User: How can a small helical protein fit a surface that mixes exposed aromatic rings and methionines with acidic side chains and glycine-bearing strands? My target is a phage tail protein from Bacteroidota, possibly a single domain of it, and my binder is a 64-residue minibinder.

Target sequence: MHLRKTYRIELNGVKIGTTDFEFADTPMGVIHGKINFENLESPYELFKSHCKKHNVVINQDNKEFKFIDTQVIPELKVYLENGTELNGWGGAITGMEKDDFEIQFGGITSELMQKEFKHHYDKYYGTE

Starting binder: NPEHLTFAEIALQRGMTKDQYLRLFDAKFKPRRERRFRRKVARKLGEPPKPEDLIGADDDEAAQ

Here is the predicted structure of the unmutated complex.
């Protein structure tokens, strides 16, 4: 059994929720996972408003289903449990409605993947 | 068990800009995000998802 780690997500310095980064594309240096928001009425409106204000490209915006898909949001930060910022090129958001959102975070080095996300690394390479 | 450079590390070695890599990164993963969205819409509308939208669905729905 592998103990699951939980990562804090902040937007503009304000905690918006957490993720466990339960999925990876290890050779690409990409991790992704469901966002568990804290007391957020509309993640759709939050991210849409942020992206418009900060000129972040919105790849898709479907108002009927409150679906949004963004490019990397520079102001979106991820922190390890020890409080250290996760190093990489940043995270992008996709999701719909209130609680069906995912963060996708890229730019992870092999060393970081092996040290922090060892279960993902070993799953992909670990037949030794 | 040799080291396995990630795409990010290769990008740094080649001197590509952050924007160039973010565009390639987005293009690689956008189809997965679109399939996920279409599956969710189908469920909301009470319709079966298209077969092509089921690619990767088990991985996307793995729960803790």
């Amino acid at each position: 059994m592998h103990l699951r780690k939980t990562y804090r997500i902040e937007l503009n310095g304000v905690k918006i929720g957490t993720t466990d980064f339960e999925f990876a594309d290890t050779p690409m240096g990409v991790i992704h996972g469901k966002i568990n928001f804290e007391n957020l009425e509309s993640p759709y409106e939050l991210f849409k408003s942020h992206c418009k204000k900060h000129n972040v490209v919105i790849n898709q915006d479907n108002k009927e289903f409150k679906f949004i898909d963004t490019q990397v949001i520079p102001e979106l930060k991820v922190y390890l449990e020890n409080g250290t910022e996760l190093n990489g090129w940043g995270g992008a958001i996709t999701g719909m409605e209130k609680d069906d959102f995912e963060i996708q975070f890229g730019g992870i080095t092999s060393e970081l993947m092996q040290k922090e996300f060892k279960h993902h690394y070993d799953k992909y390479y670990g037949t030794e | 068990n040799p080291e396995h450079l990630t795409f990010a590390e290769i990008a740094l070695q080649r001197g590509m800009t952050k924007d160039q890599y973010l565009r390639l990164f987005d293009a690689k993963f956008k189809p997965r995000r679109e399939r996920r969205f279409r599956r969710k819409v189908a469920r909301k509308l009470g319709e079966p998802p298209k077969p092509e939208d089921l690619i990767g669905a088990d991985d996307d729905e793995a729960a803790q």

Expert: It has to cover the nonpolar patches while giving nearby polar groups suitable partners. Here the binder approaches with its opening loop and first two helices. Every structure and outcome that follows is a computed prediction, with no experimental measurement behind it.

User: What happens on changing binder Lys28 to Tyr?

Expert: The mutation is predicted to be neutral. In the second helix, either the lysine's hydrocarbon stem or the tyrosine ring rests against target Met28, so the two seem to do a similar job. Binder Leu22 also picks up target Trp89, to no clear advantage. The starting design remains the running best.

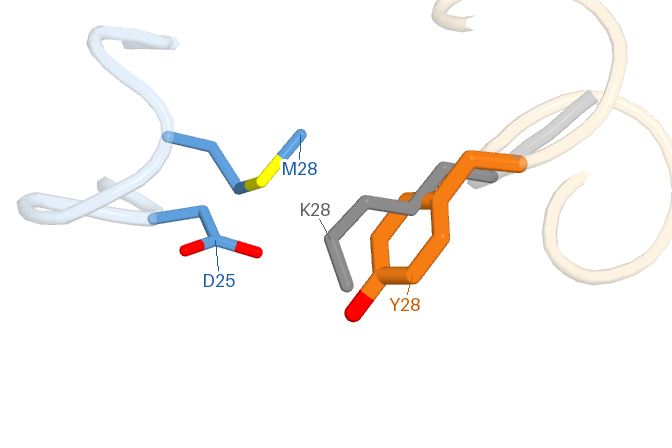
Lys28 to Tyr beside target Asp25 and Met28, with the old side chain gray, the new one orange and target residues blue. In every panel, a dashed line is a polar contact in that particular model; some don't hold up in repeat predictions, and the text doesn't count them.

User: And Glu9 to Arg, in the binder's first helix?

Expert: Computed binding goes down. The glutamate lies against target Thr109 and Ser110 and hydrogen bonds to the Ser110 backbone. An arginine side chain cannot accept hydrogen bonds as a carboxylate does, which may be the cause, but the mutant cannot be placed reliably enough to read its contacts. Glu9 stays.

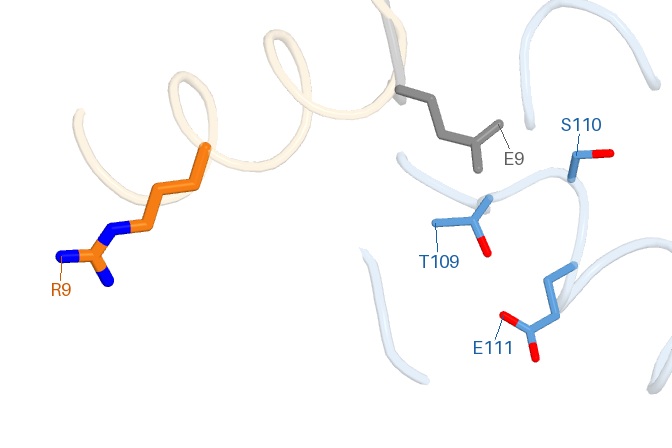
Glu9 to Arg, overlaid on the earlier design's pose, with target Thr109, Ser110 and Glu111.

User: What about adding a hydroxyl, with Phe29 to Tyr?

Expert: The modelled interface improves, and this mutant becomes the running best. From the second helix, phenylalanine touches target Asp25, Met28, Val30 and Gln104. Tyrosine gives up the methionine, keeps the others and adds a hydrogen bond to Asp25. Supplying a donor to that carboxylate is the likely source of the gain.

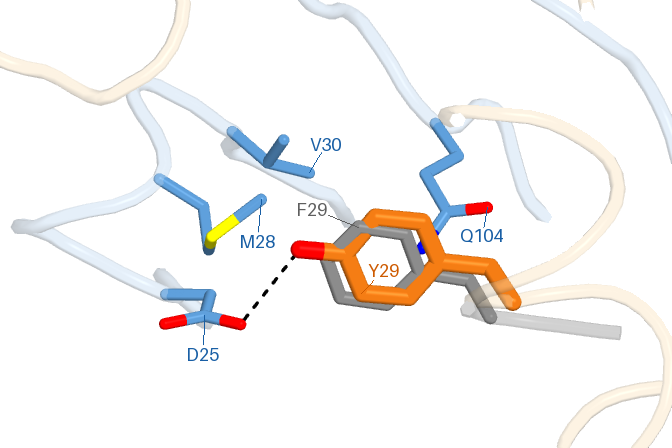
Phe29 to Tyr among target Asp25, Met28, Val30 and Gln104.

User: How does Leu22 to Met fare, in the same helix?

Expert: It is predicted to be deleterious, so leucine is kept. Leucine spans target Val72 and Trp89, whereas methionine meets only Val72. Both are hydrophobic, which suggests that the branched shape fills this space better.

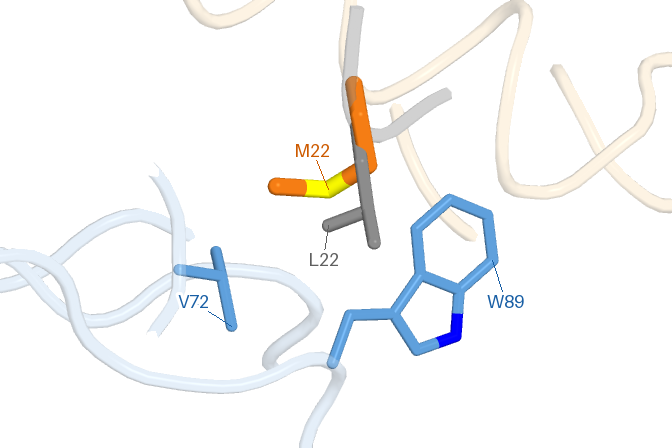
Leu22 to Met with target Val72 and Trp89.

User: In the binder's opening loop, what does His4 to Ala do?

Expert: The modelled interface deteriorates. The backbone hydrogen bond to target Ser110 survives, but alanine cannot reach target Tyr121 and Tyr125, against which the histidine sits. Losing that aromatic packing probably explains the cost, and His4 is retained.

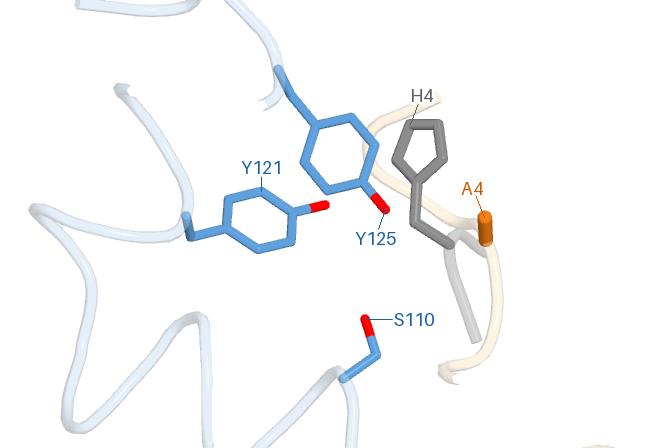
His4 to Ala near target Ser110, Tyr121 and Tyr125.

User: And Phe25 to Ala, in the second helix?

Expert: Computed binding goes up sharply. Phenylalanine contacts target Val30, Val72, Gln104, Phe105 and Gly106, while alanine only grazes target Met28, Val30 and Gln104. Elsewhere, however, binder Ala8 reaches target Trp89, and binder Tyr21 meets target Met28 and hydrogen bonds to the backbone of target Gly29. In exchange, binder Lys28 leaves target Met28, and binder Arg32 and Arg33 lose hydrogen bonds to target His32 and Gln104, respectively.

A plausible reading is that the bulky ring props the binder away from the target's strands, and removing it lets neighbours settle. The running best now carries Ala25 and Tyr29.

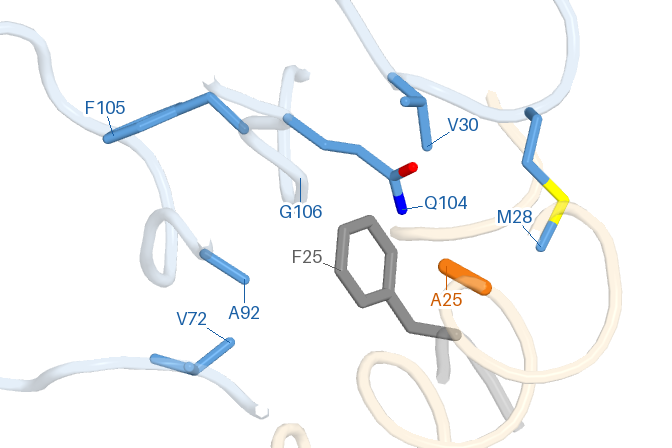
Phe25 to Ala facing target Met28, Val30, Val72, Ala92, Gln104, Phe105 and Gly106.

User: What comes of shortening binder Glu9 to Asp?

Expert: This is predicted to be strongly deleterious, and glutamate stays. Aspartate keeps both the contact with target Thr109 and the hydrogen bond to the target Ser110 backbone, so the local contacts do not explain the drop. Further off, target Trp89 trades binder Ala8 for Ala11, binder Tyr21 loses target Met28, and binder Leu22 loses target Gly106. The binder may shift to let the shorter side chain reach.

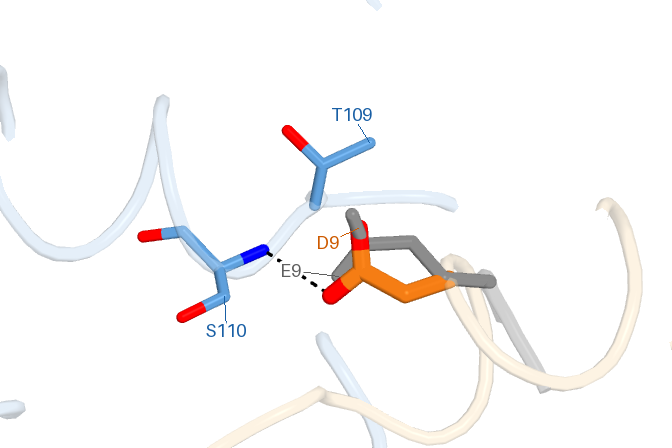
Glu9 to Asp beside target Thr109 and Ser110.

User: How about Leu12 to Arg, also in the first helix?

Expert: The modelled interface deteriorates badly. Either side chain lies on target Trp89, but in the mutant binder Tyr21 loses its hold on target Met28 and Gly29, and binder Leu22 parts from target Gly106. A long, charged residue seems to unsettle this nonpolar cluster. Leu12 remains.

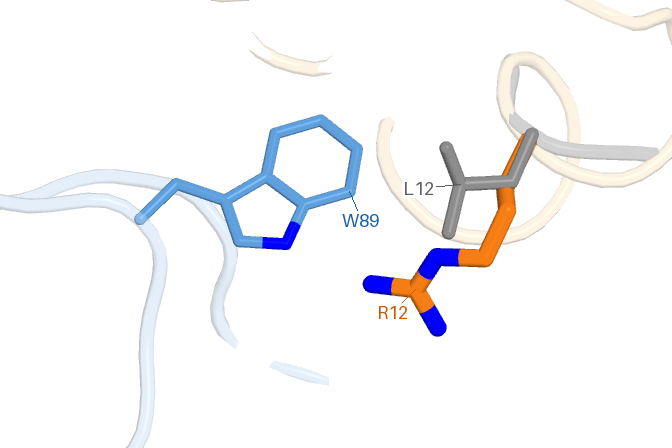
Leu12 to Arg next to target Trp89.

User: What is the effect of Phe37 to Pro, in the second helix?

Expert: Computed binding goes down steeply, leaving the running best unchanged. Phenylalanine nestles among target Asn62, Phe65, Phe67 and Met96, and the mutant has no dependable bound arrangement to compare. Proline both removes the aromatic ring and lacks the backbone NH that a helix uses, and either could be responsible.

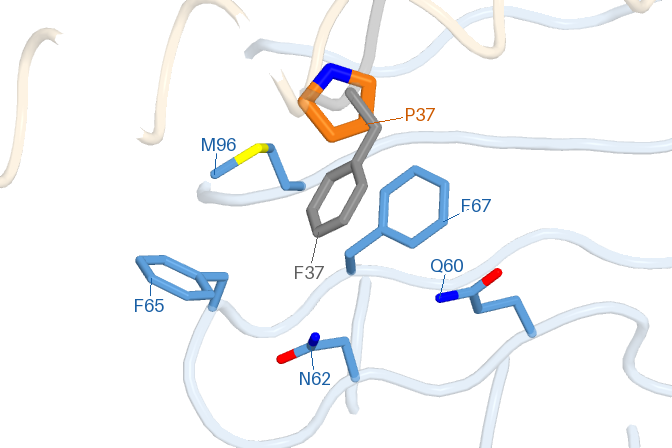
Phe37 to Pro, superimposed on the earlier design's pose, with target Gln60, Asn62, Phe65, Phe67 and Met96.

User: And Asp59 to Glu, in the binder's third helix?

Expert: Computed binding is essentially unchanged, and the mutation is not adopted. Both acids merely brush target Phe23, so the extra methylene probably has little to act on.

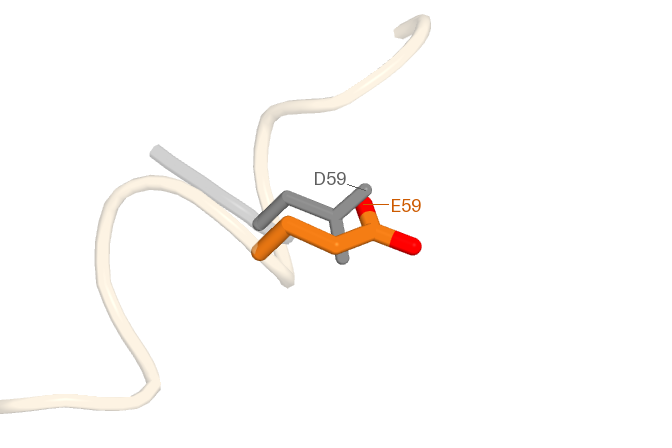
Asp59 to Glu, with no target residue near enough to draw.

User: What does Lys18 to Leu do in the second helix?

Expert: It is predicted to be highly deleterious. Leucine touches target Trp89 just as lysine does, and binder His4 gains a hydrogen bond to target Tyr121. Yet binder Ala8 comes off the tryptophan, and binder Tyr21 loses target Met28 and Gly29. Lysine's slender, flexible stem may fit beside the ring where a branched residue displaces its neighbours. Lys18 is kept.

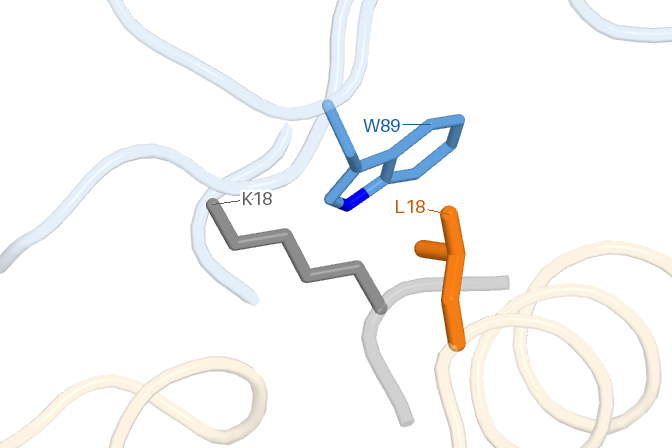
Lys18 to Leu alongside target Trp89.

User: How does the first helix take Ala8 to Trp?

Expert: The modelled interface deteriorates, so alanine stays. The new tryptophan preserves the contacts with target Trp89 and Gly107 and adds a hydrogen bond to the Gly107 backbone. Meanwhile binder Tyr21 loses its own bonds to the backbone of target Gly29 and Gly107, along with its packing against target Gly106. The large ring apparently gains its place at the tyrosine's expense.

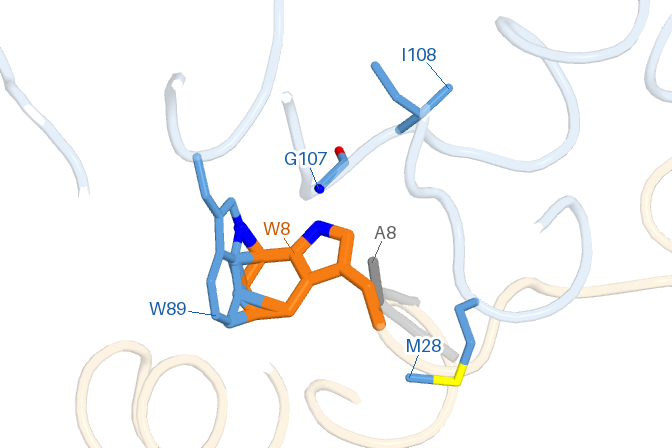
Ala8 to Trp with target Met28, Trp89, Gly107 and Ile108.

User: What about Arg23 to Tyr, in the second helix?

Expert: Computed binding goes down, and Arg23 is retained. Each residue makes only glancing contact with target Gln71, so the contacts offer no explanation.

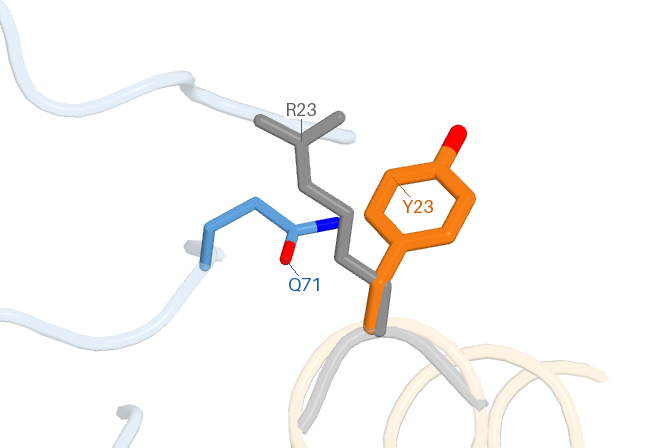
Arg23 to Tyr near target Gln71.

User: And Arg36 to Ser, further along that helix?

Expert: The predicted effect is neutral. Arginine forms salt bridges with target Asp100 and Glu102, while serine has no lasting contact with the target. Those bridges may be dispensable because binder Lys40 and Arg32 lie by the same acids. The running best keeps Arg36.

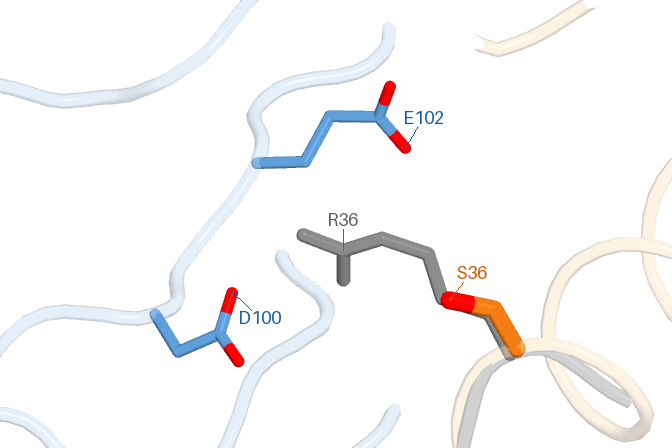
Arg36 to Ser opposite target Asp100 and Glu102.

User: What happens with Asp60 to Gly, in the third helix?

Expert: The modelled interface holds steady, and the running best stands. Aspartate and glycine alike only skim target Phe23, which suggests that this position contributes little.

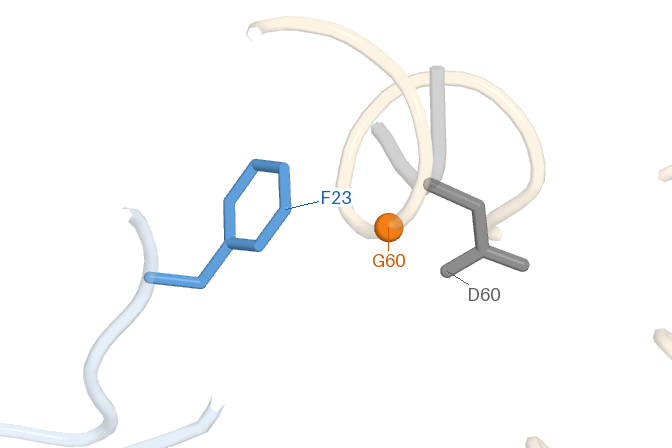
Asp60 to Gly with target Phe23.

User: How does binder Tyr29 to His compare?

Expert: It is predicted to be beneficial, and His29 joins Ala25 in the running best. Histidine keeps the hydrogen bond to target Asp25 and the packing against Asp25 and Gln104, but lets go of target Val30. The backbone of binder Ala25 now hydrogen bonds to target Gln104, and binder Lys28 and Arg32 rest on target Met28 and His32, respectively. Binder Arg33 loses its packing against target Asp69, and binder Arg36 parts from target Glu102. The smaller ring probably allows a closer fit while still serving the carboxylate.

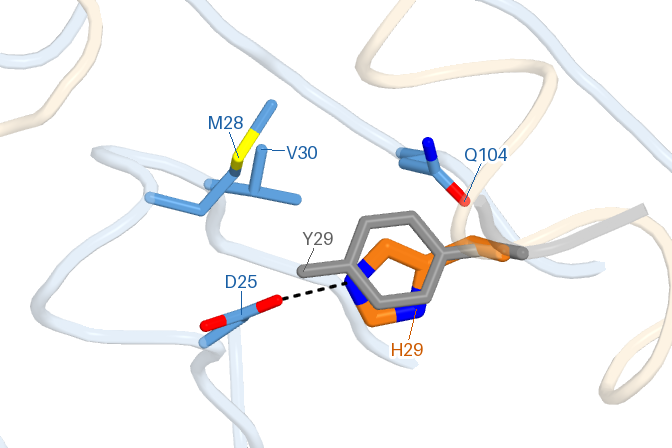
Tyr29 to His among target Asp25, Met28, Val30 and Gln104.

User: With His29 in the binder, what does Glu9 to Asp do?

Expert: Here computed binding hardly moves. Both acids contact target Thr109 and Ser110 and bond to the Ser110 backbone. Binder Ala11 gains target Trp89, while binder Ala25 loses its bond to target Gln104. The same mutation is very costly alongside binder Tyr29, so tolerance for the shorter acid appears to depend on how the rest of the binder sits. Glu9 stays.

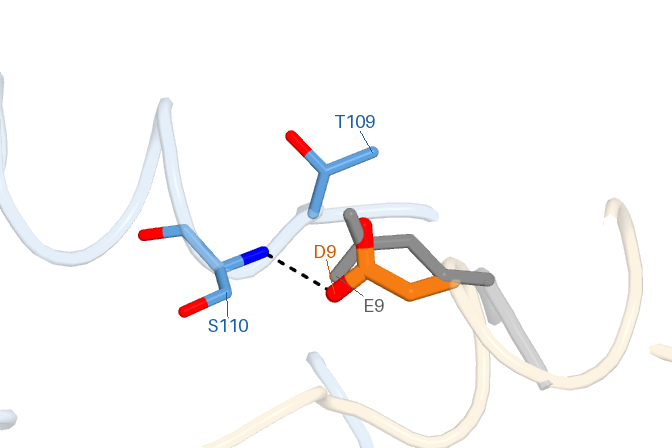
Glu9 to Asp in the His29 binder, with target Thr109 and Ser110.

User: Which design ranks highest overall?

Expert: The one carrying Phe25 to Ala and Phe29 to His. Its predicted binding is far better than that of the starting design, and its interface is modelled with confidence.

Its sequence: NPEHLTFAEIALQRGMTKDQYLRLADAKHKPRRERRFRRKVARKLGEPPKPEDLIGADDDEAAQ

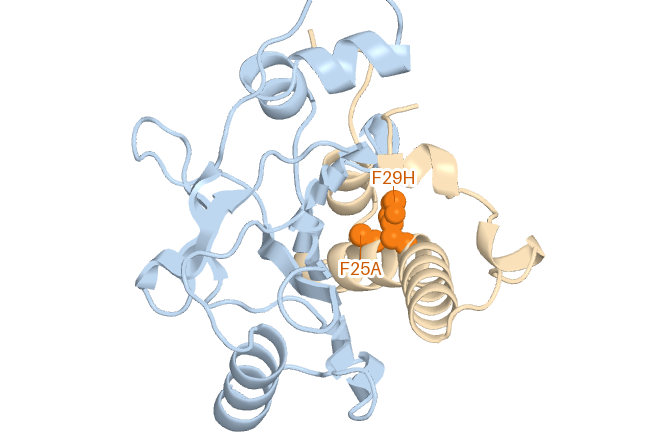
The whole final complex, with the target pale blue, the binder pale orange and the side chains that differ from the start as orange spheres.

User: So what does this target want from a binder?

Expert: The predictions favor a small residue at binder position 25, facing the strand around target Gln104 and Gly106. At binder position 29 they favor a ring that can hydrogen bond to target Asp25, with histidine ahead of tyrosine and both ahead of phenylalanine.

Around target Trp89, they prefer the binder's small Ala8, nonpolar Leu12 and Leu22, and flexible Lys18, with room for binder Tyr21 to bond to the target backbone. Nearby, they favor binder His4 against target Tyr121 and Tyr125, and an acid at binder position 9, most dependably glutamate, for the backbone of target Ser110. At the other end, binder Phe37 fills the patch around target Phe65, Phe67 and Met96. Basic residues along that helix pair with the target's acids, although binder Arg36 appears replaceable.

The predictions argue against bulk at binder positions 8 and 25, arginine at 9 or 12, leucine at 18, methionine at 22, tyrosine at 23 and proline at 37. Overall they favor side chains that let their neighbours fit, even when those side chains make little contact themselves.